# Mutating a nanobody against a DUF3572 family protein

The target is a DUF3572 family protein from Hyphomicrobiales, and the sequence used here may be just one domain of it. The binder is a 119-residue nanobody.

Target: MPIKERPAERARADDIALQALTFLAGDAERIAGFLEATGLDPSGLRDAVKRADFGAGVLAYLLSDEPLLLVFCAHASVEPATVSRAHDLLSPPVDPDSVVRRAH

Starting nanobody: EVQLQESGGGLVQAGGSLRLSCAASGRNIVLYSMGWFRQAPGKEREFVAEIRMSDGSTYYADSVKGRFTISRDNAKNTVYLQMNSLKPEDTAVYYCAATRLFNRDQYYWGQGTQVTVSS

Structure prediction before any mutation:
Amino acid sequence: MPIKERPAERARADDIALQALTFLAGDAERIAGFLEATGLDPSGLRDAVKRADFGAGVLAYLLSDEPLLLVFCAHASVEPATVSRAHDLLSPPVDPDSVVRRAH
Amino acid sequence: EVQLQESGGGLVQAGGSLRLSCAASGRNIVLYSMGWFRQAPGKEREFVAEIRMSDGSTYYADSVKGRFTISRDNAKNTVYLQMNSLKPEDTAVYYCAATRLFNRDQYYWGQGTQVTVSS
Repeated sequence: MPIKERPAERARADDIALQALTFLAGDAERIAGFLEATGLDPSGLRDAVKRADFGAGVLAYLLSDEPLLLVFCAHASVEPATVSRAHDLLSPPVDPDSVVRRAH
Repeated sequence: EVQLQESGGGLVQAGGSLRLSCAASGRNIVLYSMGWFRQAPGKEREFVAEIRMSDGSTYYADSVKGRFTISRDNAKNTVYLQMNSLKPEDTAVYYCAATRLFNRDQYYWGQGTQVTVSS
């Protein structure tokens, strides 16, 4: 049995991902950057937030942009390592959306 | 727009190794899945390997499992395909491909790199 993931740790990771999305959505320039990176419009975002892997994606986005990550960390009173751990906890070991494999 | 450039193809003897690279430019690719396809003359393009850039999750075609390893370097926007124990049937043009994780309306393809495995 894997012992790395516990319900309380997963719940904290989900909360960090929600705070990250809220942080991005609270600034027009931040949310525009995220929508550009994902290729989503508002309707597509509404559908994407329902995906099990969406929270991990939000955290991966922040982790890819260190200046933005540090602003989020200050806003949320968390360390960058906490965000990285949250991303790892939310990332599935198997990618159920392996669409490159079906690309023709 | 994402642009993909493959490199590392060439001629190698059976049992040998090659490492392919695919450098992406134009956009941040952290929220993409990237992978390799190959096409031998007269055959359809077939999936080889895939990596999700956001977390490093990988998938392989059965024909290459245990011989090929896909990896990433997000700082360089690059994926690699390490090909070991090469066989003549691995001979093909290898194409890098990418698509967004959350919006799969567009696939991006490199121009391909030739891999030739002699017996």

Numbering runs sequentially along each chain, without an antibody numbering scheme. The site is a mostly helical surface around the target's Phe54, Gly57 and Tyr61, bordered by loops containing Gly39, Arg51 and Ser91. The nanobody starts with CDR1 near target Tyr61 and Ser64, CDR2 near Asp53 and His87, and CDR3 between Thr38 and Phe54.

Every structure and binding outcome here is computed rather than measured. Each design is made from, and compared with, the best so far, called the current lead.

## Design 1: F102L

F102L is predicted to weaken binding relative to the starting nanobody. In CDR3, Phe102 rests against the target's Arg51, Asp53, Phe54 and Gly57. Leucine keeps Phe54 and Gly57 but trades the others for Phe34 and Thr38, while binder Ser54 loses its hydrogen bond to target His87. A flat ring probably fits here better than a branched side chain.

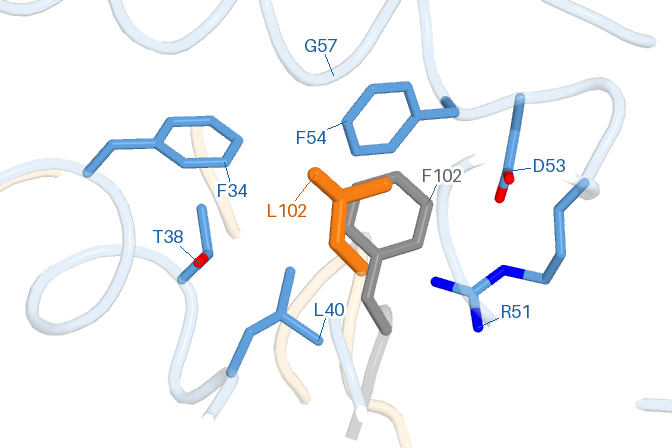
F102L near target Arg51, Phe54 and Gly57, with the old side chain gray, the new one orange and target residues blue. These views use one predicted model apiece and draw its polar contacts as dashes; the text follows the consensus of the predictions, so the two can differ.

## Design 2: Y59G

The Y59G variant should bind less tightly than the current lead. Tyr59 in CDR2 lies against target Ser98, whereas glycine only grazes Pro96. The cost may come from lost packing or a more flexible backbone.

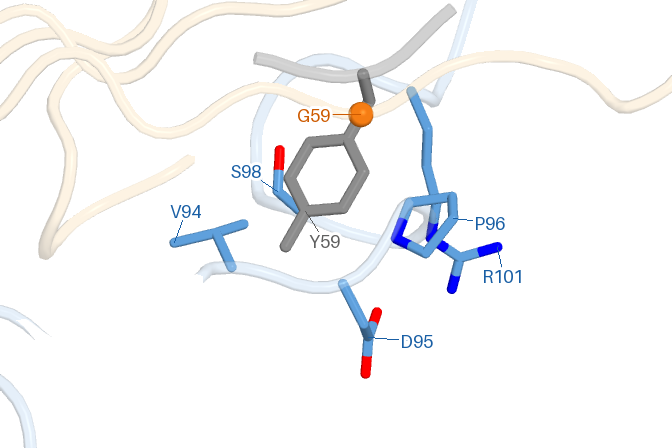
Y59G near target Pro96 and Ser98.

## Design 3: R27I and Y32F

The computed verdict on R27I with Y32F is strongly detrimental. In CDR1, Arg27 forms a salt bridge with target Glu36, and Tyr32 brushes Ala37. Neither replacement holds a steady contact, and binder Ser54 again lets go of target His87. Losing the charge pair is a plausible cause, but the mutations are not separated.

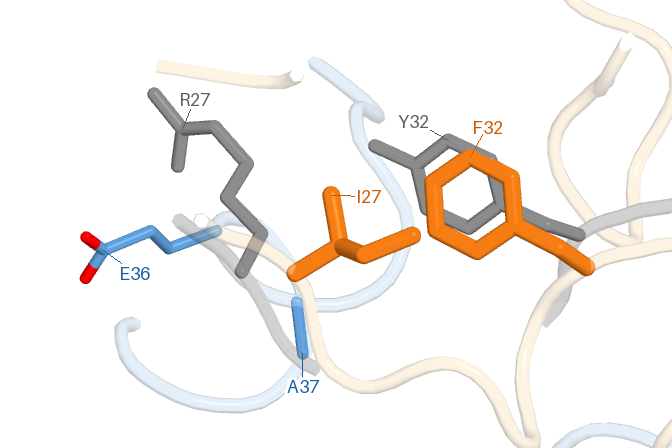
R27I and Y32F near target Glu36 and Ala37.

## Design 4: R52K

R52K is a predicted improvement and becomes the current lead. Arg52 in CDR2 forms salt bridges with target Asp53 and Asp95. Lysine keeps only the Asp53 bridge and sits near the target's similarly charged Arg51, which hardly explains a gain. However, the pose shifts and binder Asp55 picks up target Pro92, so the slimmer cation may let the loop settle better.

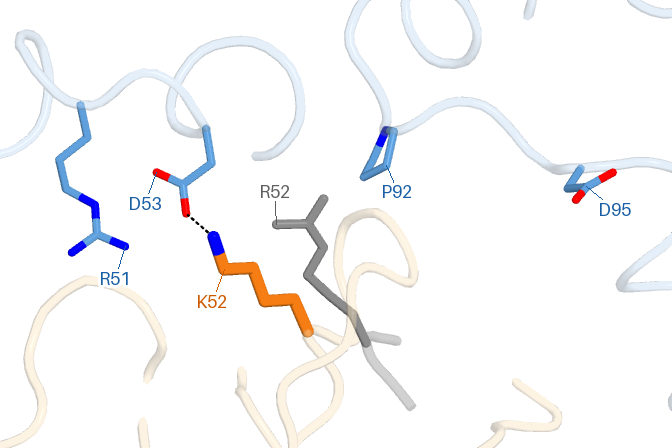
R52K near target Arg51, Asp53 and Asp95.

## Design 5: S54D and D55G

For predicted binding, S54D with D55G is very harmful. In the lead's CDR2, Ser54 makes a backbone hydrogen bond with target His87, and Asp55 lies against Ser91 and Pro92. The variant cannot be placed reliably, so its contacts are unknown. Moving the negative charge and removing a side chain could each disturb this loop.

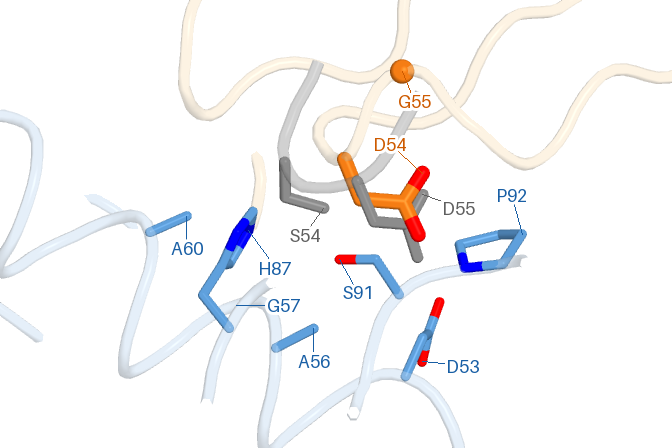
S54D and D55G laid onto the earlier design's pose, near target His87, Ser91 and Pro92.

## Design 6: L31W and R100H

L31W with R100H loses a great deal of predicted binding strength. Leu31 in CDR1 nestles among target Phe34, Ala37, Gly57 and Tyr61. Arg100 in CDR3 forms a salt bridge with target Glu36 and hydrogen bonds to the backbone of Glu36 and Ala37. No dependable binding arrangement emerges for the variant. Tryptophan may be too bulky, or histidine too short and weakly charged.

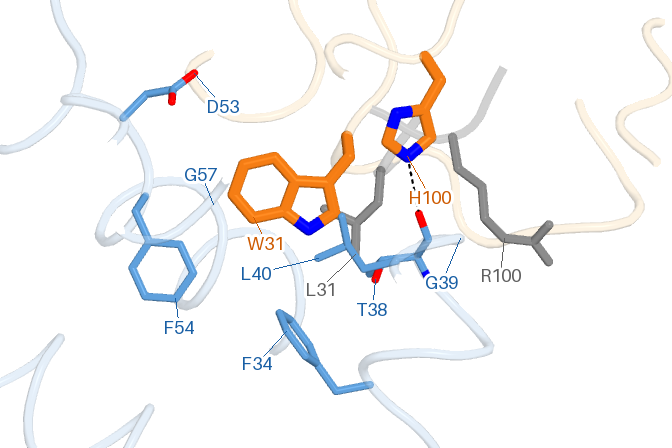
L31W and R100H near target Phe34, Thr38 and Gly57.

## Design 7: S54Y and F102L

S54Y with F102L should bind far less tightly than the current lead. The lead's Ser54 meets target His87, and its Phe102 contacts Leu40, Arg51, Asp53, Phe54 and Gly57. The variant's position is too uncertain to interpret. F102L is already unfavorable in the starting nanobody, and a large ring replacing serine may add crowding.

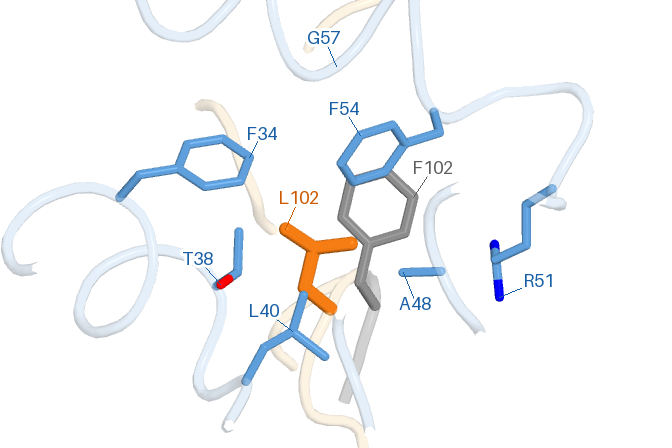
F102L laid onto the earlier design's pose, near target Leu40, Arg51 and Phe54.

## Design 8: R100Y and N103H

The prediction for R100Y with N103H, both in CDR3, is strongly unfavorable. Tyr100 lies along target Ala37, Thr38 and Gly39 without arginine's salt bridge or hydrogen bonds. His103 touches target Gly39 but loses asparagine's hydrogen bond to its backbone. The pose shifts, binder Asn28 releases target Ser64, and binder Val30 finds new partners. Packing apparently cannot replace the lost polar contacts.

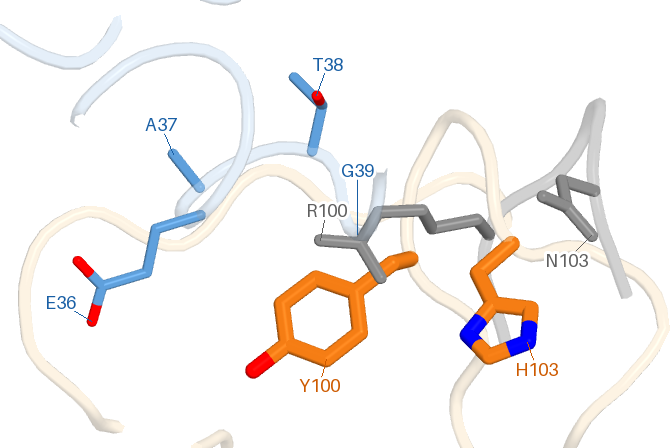
R100Y and N103H near target Glu36 to Gly39, with the old binder laid onto the new pose.

## Design 9: S54R and D55G

S54R with D55G is a large predicted step down from the current lead. It alters the CDR2 residues facing target His87, Ser91 and Pro92, and leaves no trustworthy pose. With position 54 either negative or positive the result is similar, so the shared glycine or the loss of the small serine could be responsible.

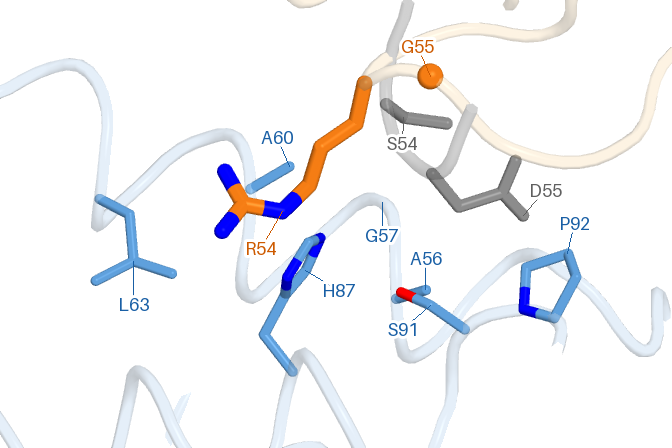
S54R and D55G laid onto the earlier design's pose, near target His87, Ser91 and Pro92.

## Design 10: Y59D and F102Y

Y59D with F102Y is predicted to benefit binding and becomes the current lead, retaining R52K. Position 59 has no steady target contact before or after. Tyr102 keeps target Leu40, Arg51 and Phe54, exchanging Asp53 and Gly57 for Thr38 and Ala48. In the framework, binder Ser71 and Asp73 now meet target Ser98 and Val100, and binder Arg72 forms a backbone-to-backbone hydrogen bond with Ser98.

Tyrosine preserves the ring and adds a polar tip, which may suit this partly polar patch. Neither mutation is tested alone, however, so the credit belongs to the pair.

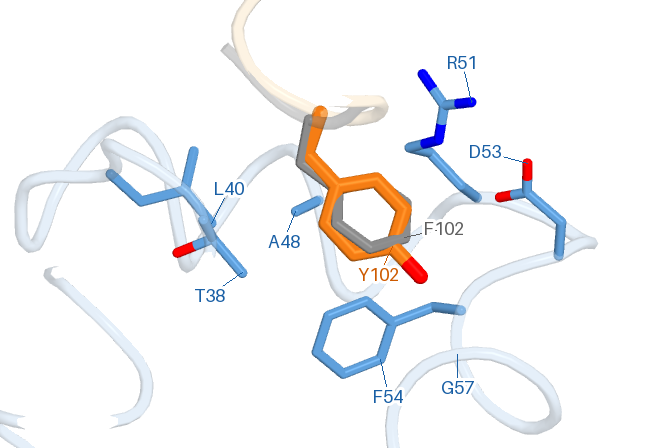
F102Y near target Thr38, Leu40, Ala48, Arg51 and Phe54.

## Design 11: Y102K

Y102K sharply weakens the modelled interaction. The Tyr102 ring contacts target Thr38, Leu40, Ala48, Arg51 and Phe54, while the lysine variant finds no reliable placement. A flexible cation probably suits neither the hydrophobic residues nor nearby Arg51. Like leucine, it points to a preference for an aromatic ring.

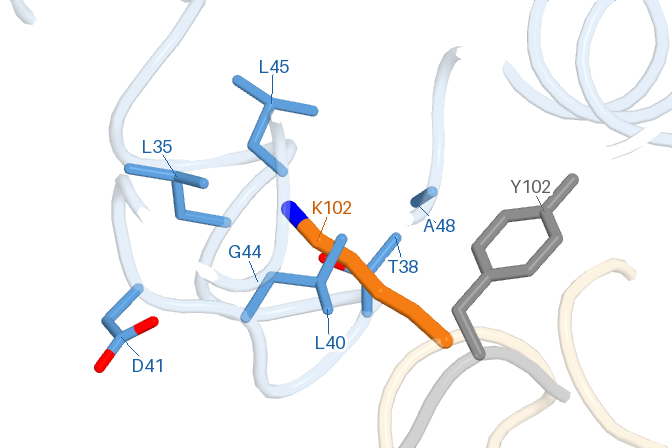
Y102K laid onto the earlier design's pose, near target Thr38, Leu40 and Ala48.

## Design 12: N28Q and G56T

N28Q with G56T should bind much more weakly than the current lead. In CDR1, Asn28 hydrogen bonds to target Ser64, which the longer glutamine merely touches. In CDR2, Gly56 skims target Val94 and Ser98, and threonine skims Ser91 and Val94. The nanobody adopts a different pose, perhaps because the hydrogen bond is lost or the loop needs glycine's flexibility.

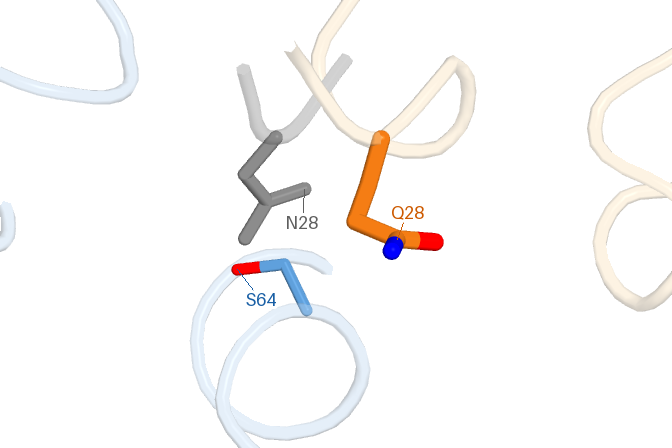
N28Q near target Ser64, with the old binder laid onto the new pose.

## Design 13: D55G and Y102F

The computed verdict on D55G with Y102F is a major loss. D55G removes the side chain against target Ser91 and Pro92, and Y102F removes the hydroxyl from the ring beside Leu40 and Ala48. The resulting pose is uncertain. Earlier leads tolerate Phe102, so suspicion falls on D55G, although it never appears alone.

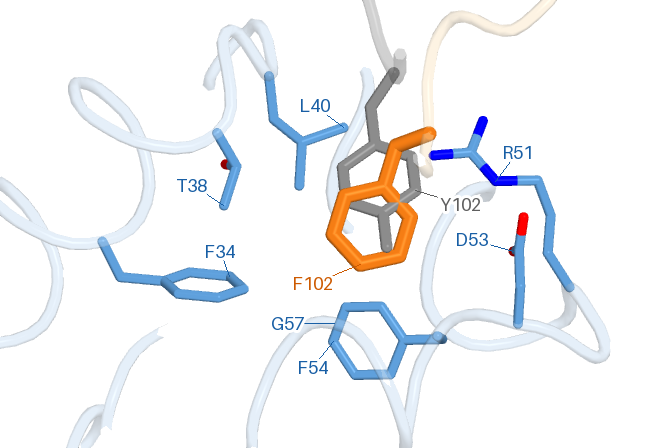
Y102F near target Thr38, Leu40, Arg51 and Phe54.

## Design 14: L31D and K52R

L31D with K52R is a steep predicted regression, with no credible placement on the target. Leu31 sits against target Phe34, Gly57 and Tyr61, where burying a carboxylate would likely be costly. K52R changes the partner of target Asp53 back to the previously less favored arginine, so both mutations may contribute.

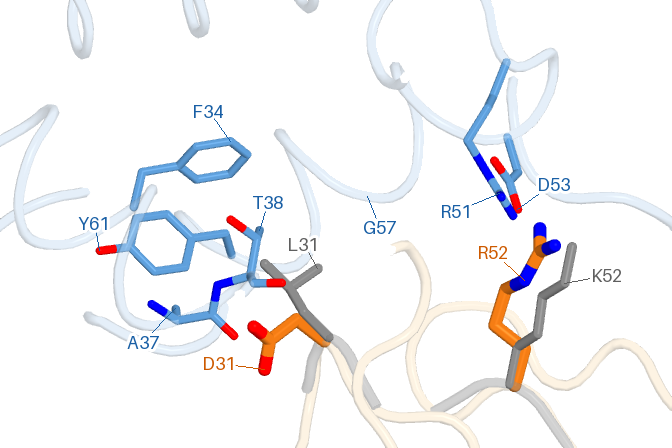
L31D and K52R laid onto the earlier design's pose, near target Phe34, Asp53 and Tyr61.

## Design 15: S54R

S54R alone is predicted to harm binding badly. In place of serine's backbone hydrogen bond to target His87, arginine hydrogen bonds to His87 and Ser91 and reaches Ala56 and Ala60. But the pose shifts, binder Lys52 loses its salt bridge with target Asp53, and binder Leu31 leaves Phe34. The longer side chain seems to gain local contacts at the expense of the overall fit.

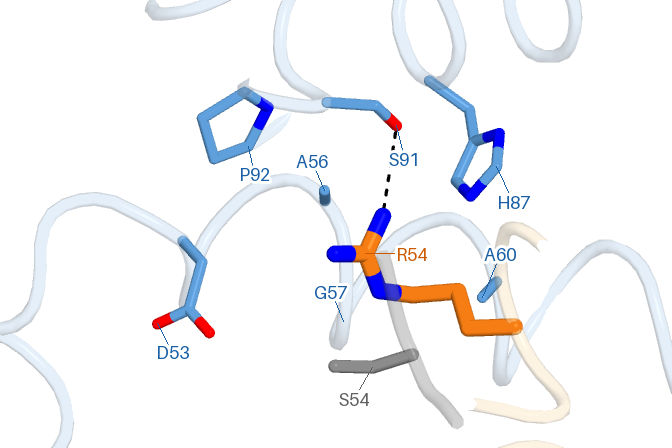
S54R near target Ala56, Ala60, His87 and Ser91.

## Design 16: D55L

D55L gives a far weaker predicted interaction than the current lead. Leucine keeps aspartate's contacts with target Ser91 and Pro92 and adds Asp53. Elsewhere, binder Leu31, Asp73 and Tyr102 lose target Phe34, Val100 and Thr38, respectively. The local contacts do not explain such a large drop, though aspartate may help shape CDR2.

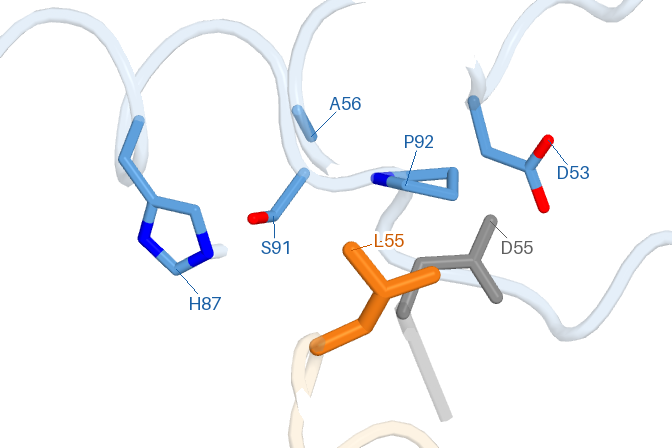
D55L near target Asp53, Ser91 and Pro92.

## Design 17: K52D

K52D should bind far less tightly than the current lead. The salt bridge from Lys52 to target Asp53 gives way to neighboring negative charges. The pose shifts, and the framework contacts with target Ser98 and Val100 disappear. Repulsion is the likely cause.

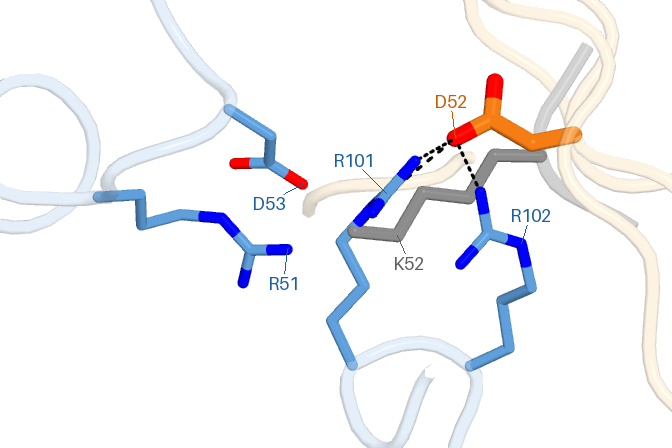
K52D near target Arg51 and Asp53.

## The best design and what the target wants

The best is design 10, carrying R52K, Y59D and F102Y. It is predicted to bind far better than the starting nanobody, with a confidently modelled interface.

Final nanobody: EVQLQESGGGLVQAGGSLRLSCAASGRNIVLYSMGWFRQAPGKEREFVAEIKMSDGSTDYADSVKGRFTISRDNAKNTVYLQMNSLKPEDTAVYYCAATRLYNRDQYYWGQGTQVTVSS

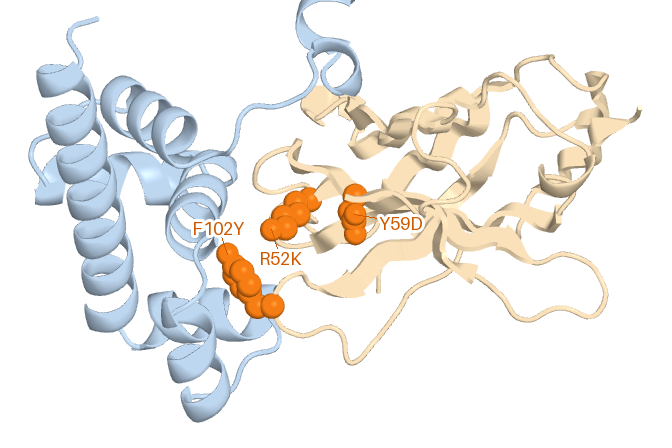
The final complex, with the target pale blue, the binder pale orange and side chains that differ from the start as orange spheres.

The predictions favor an aromatic ring at binder position 102, against target Leu40, Arg51 and Phe54, with tyrosine the best seen when paired with Asp59. They favor a positive charge at position 52 facing target Asp53, lysine more than arginine. They also favor keeping the small Ser54 by target His87 and Asp55 by Ser91 and Pro92.

Evidence from paired mutations, which is less direct, supports the binder's hydrophobic Leu31 against target Phe34 and Tyr61, Asn28 bonding to Ser64, and Arg100 and Asn103 beside Gly39. Binder residues 71 to 73 add framework contacts with target Ser98 and Val100, though they are never mutated.

The predictions argue against leucine or lysine at binder position 102, a negative charge at 52, bulk at 54, and leucine or probably glycine at 55. An extra contact is of doubtful value here if it displaces those already in place.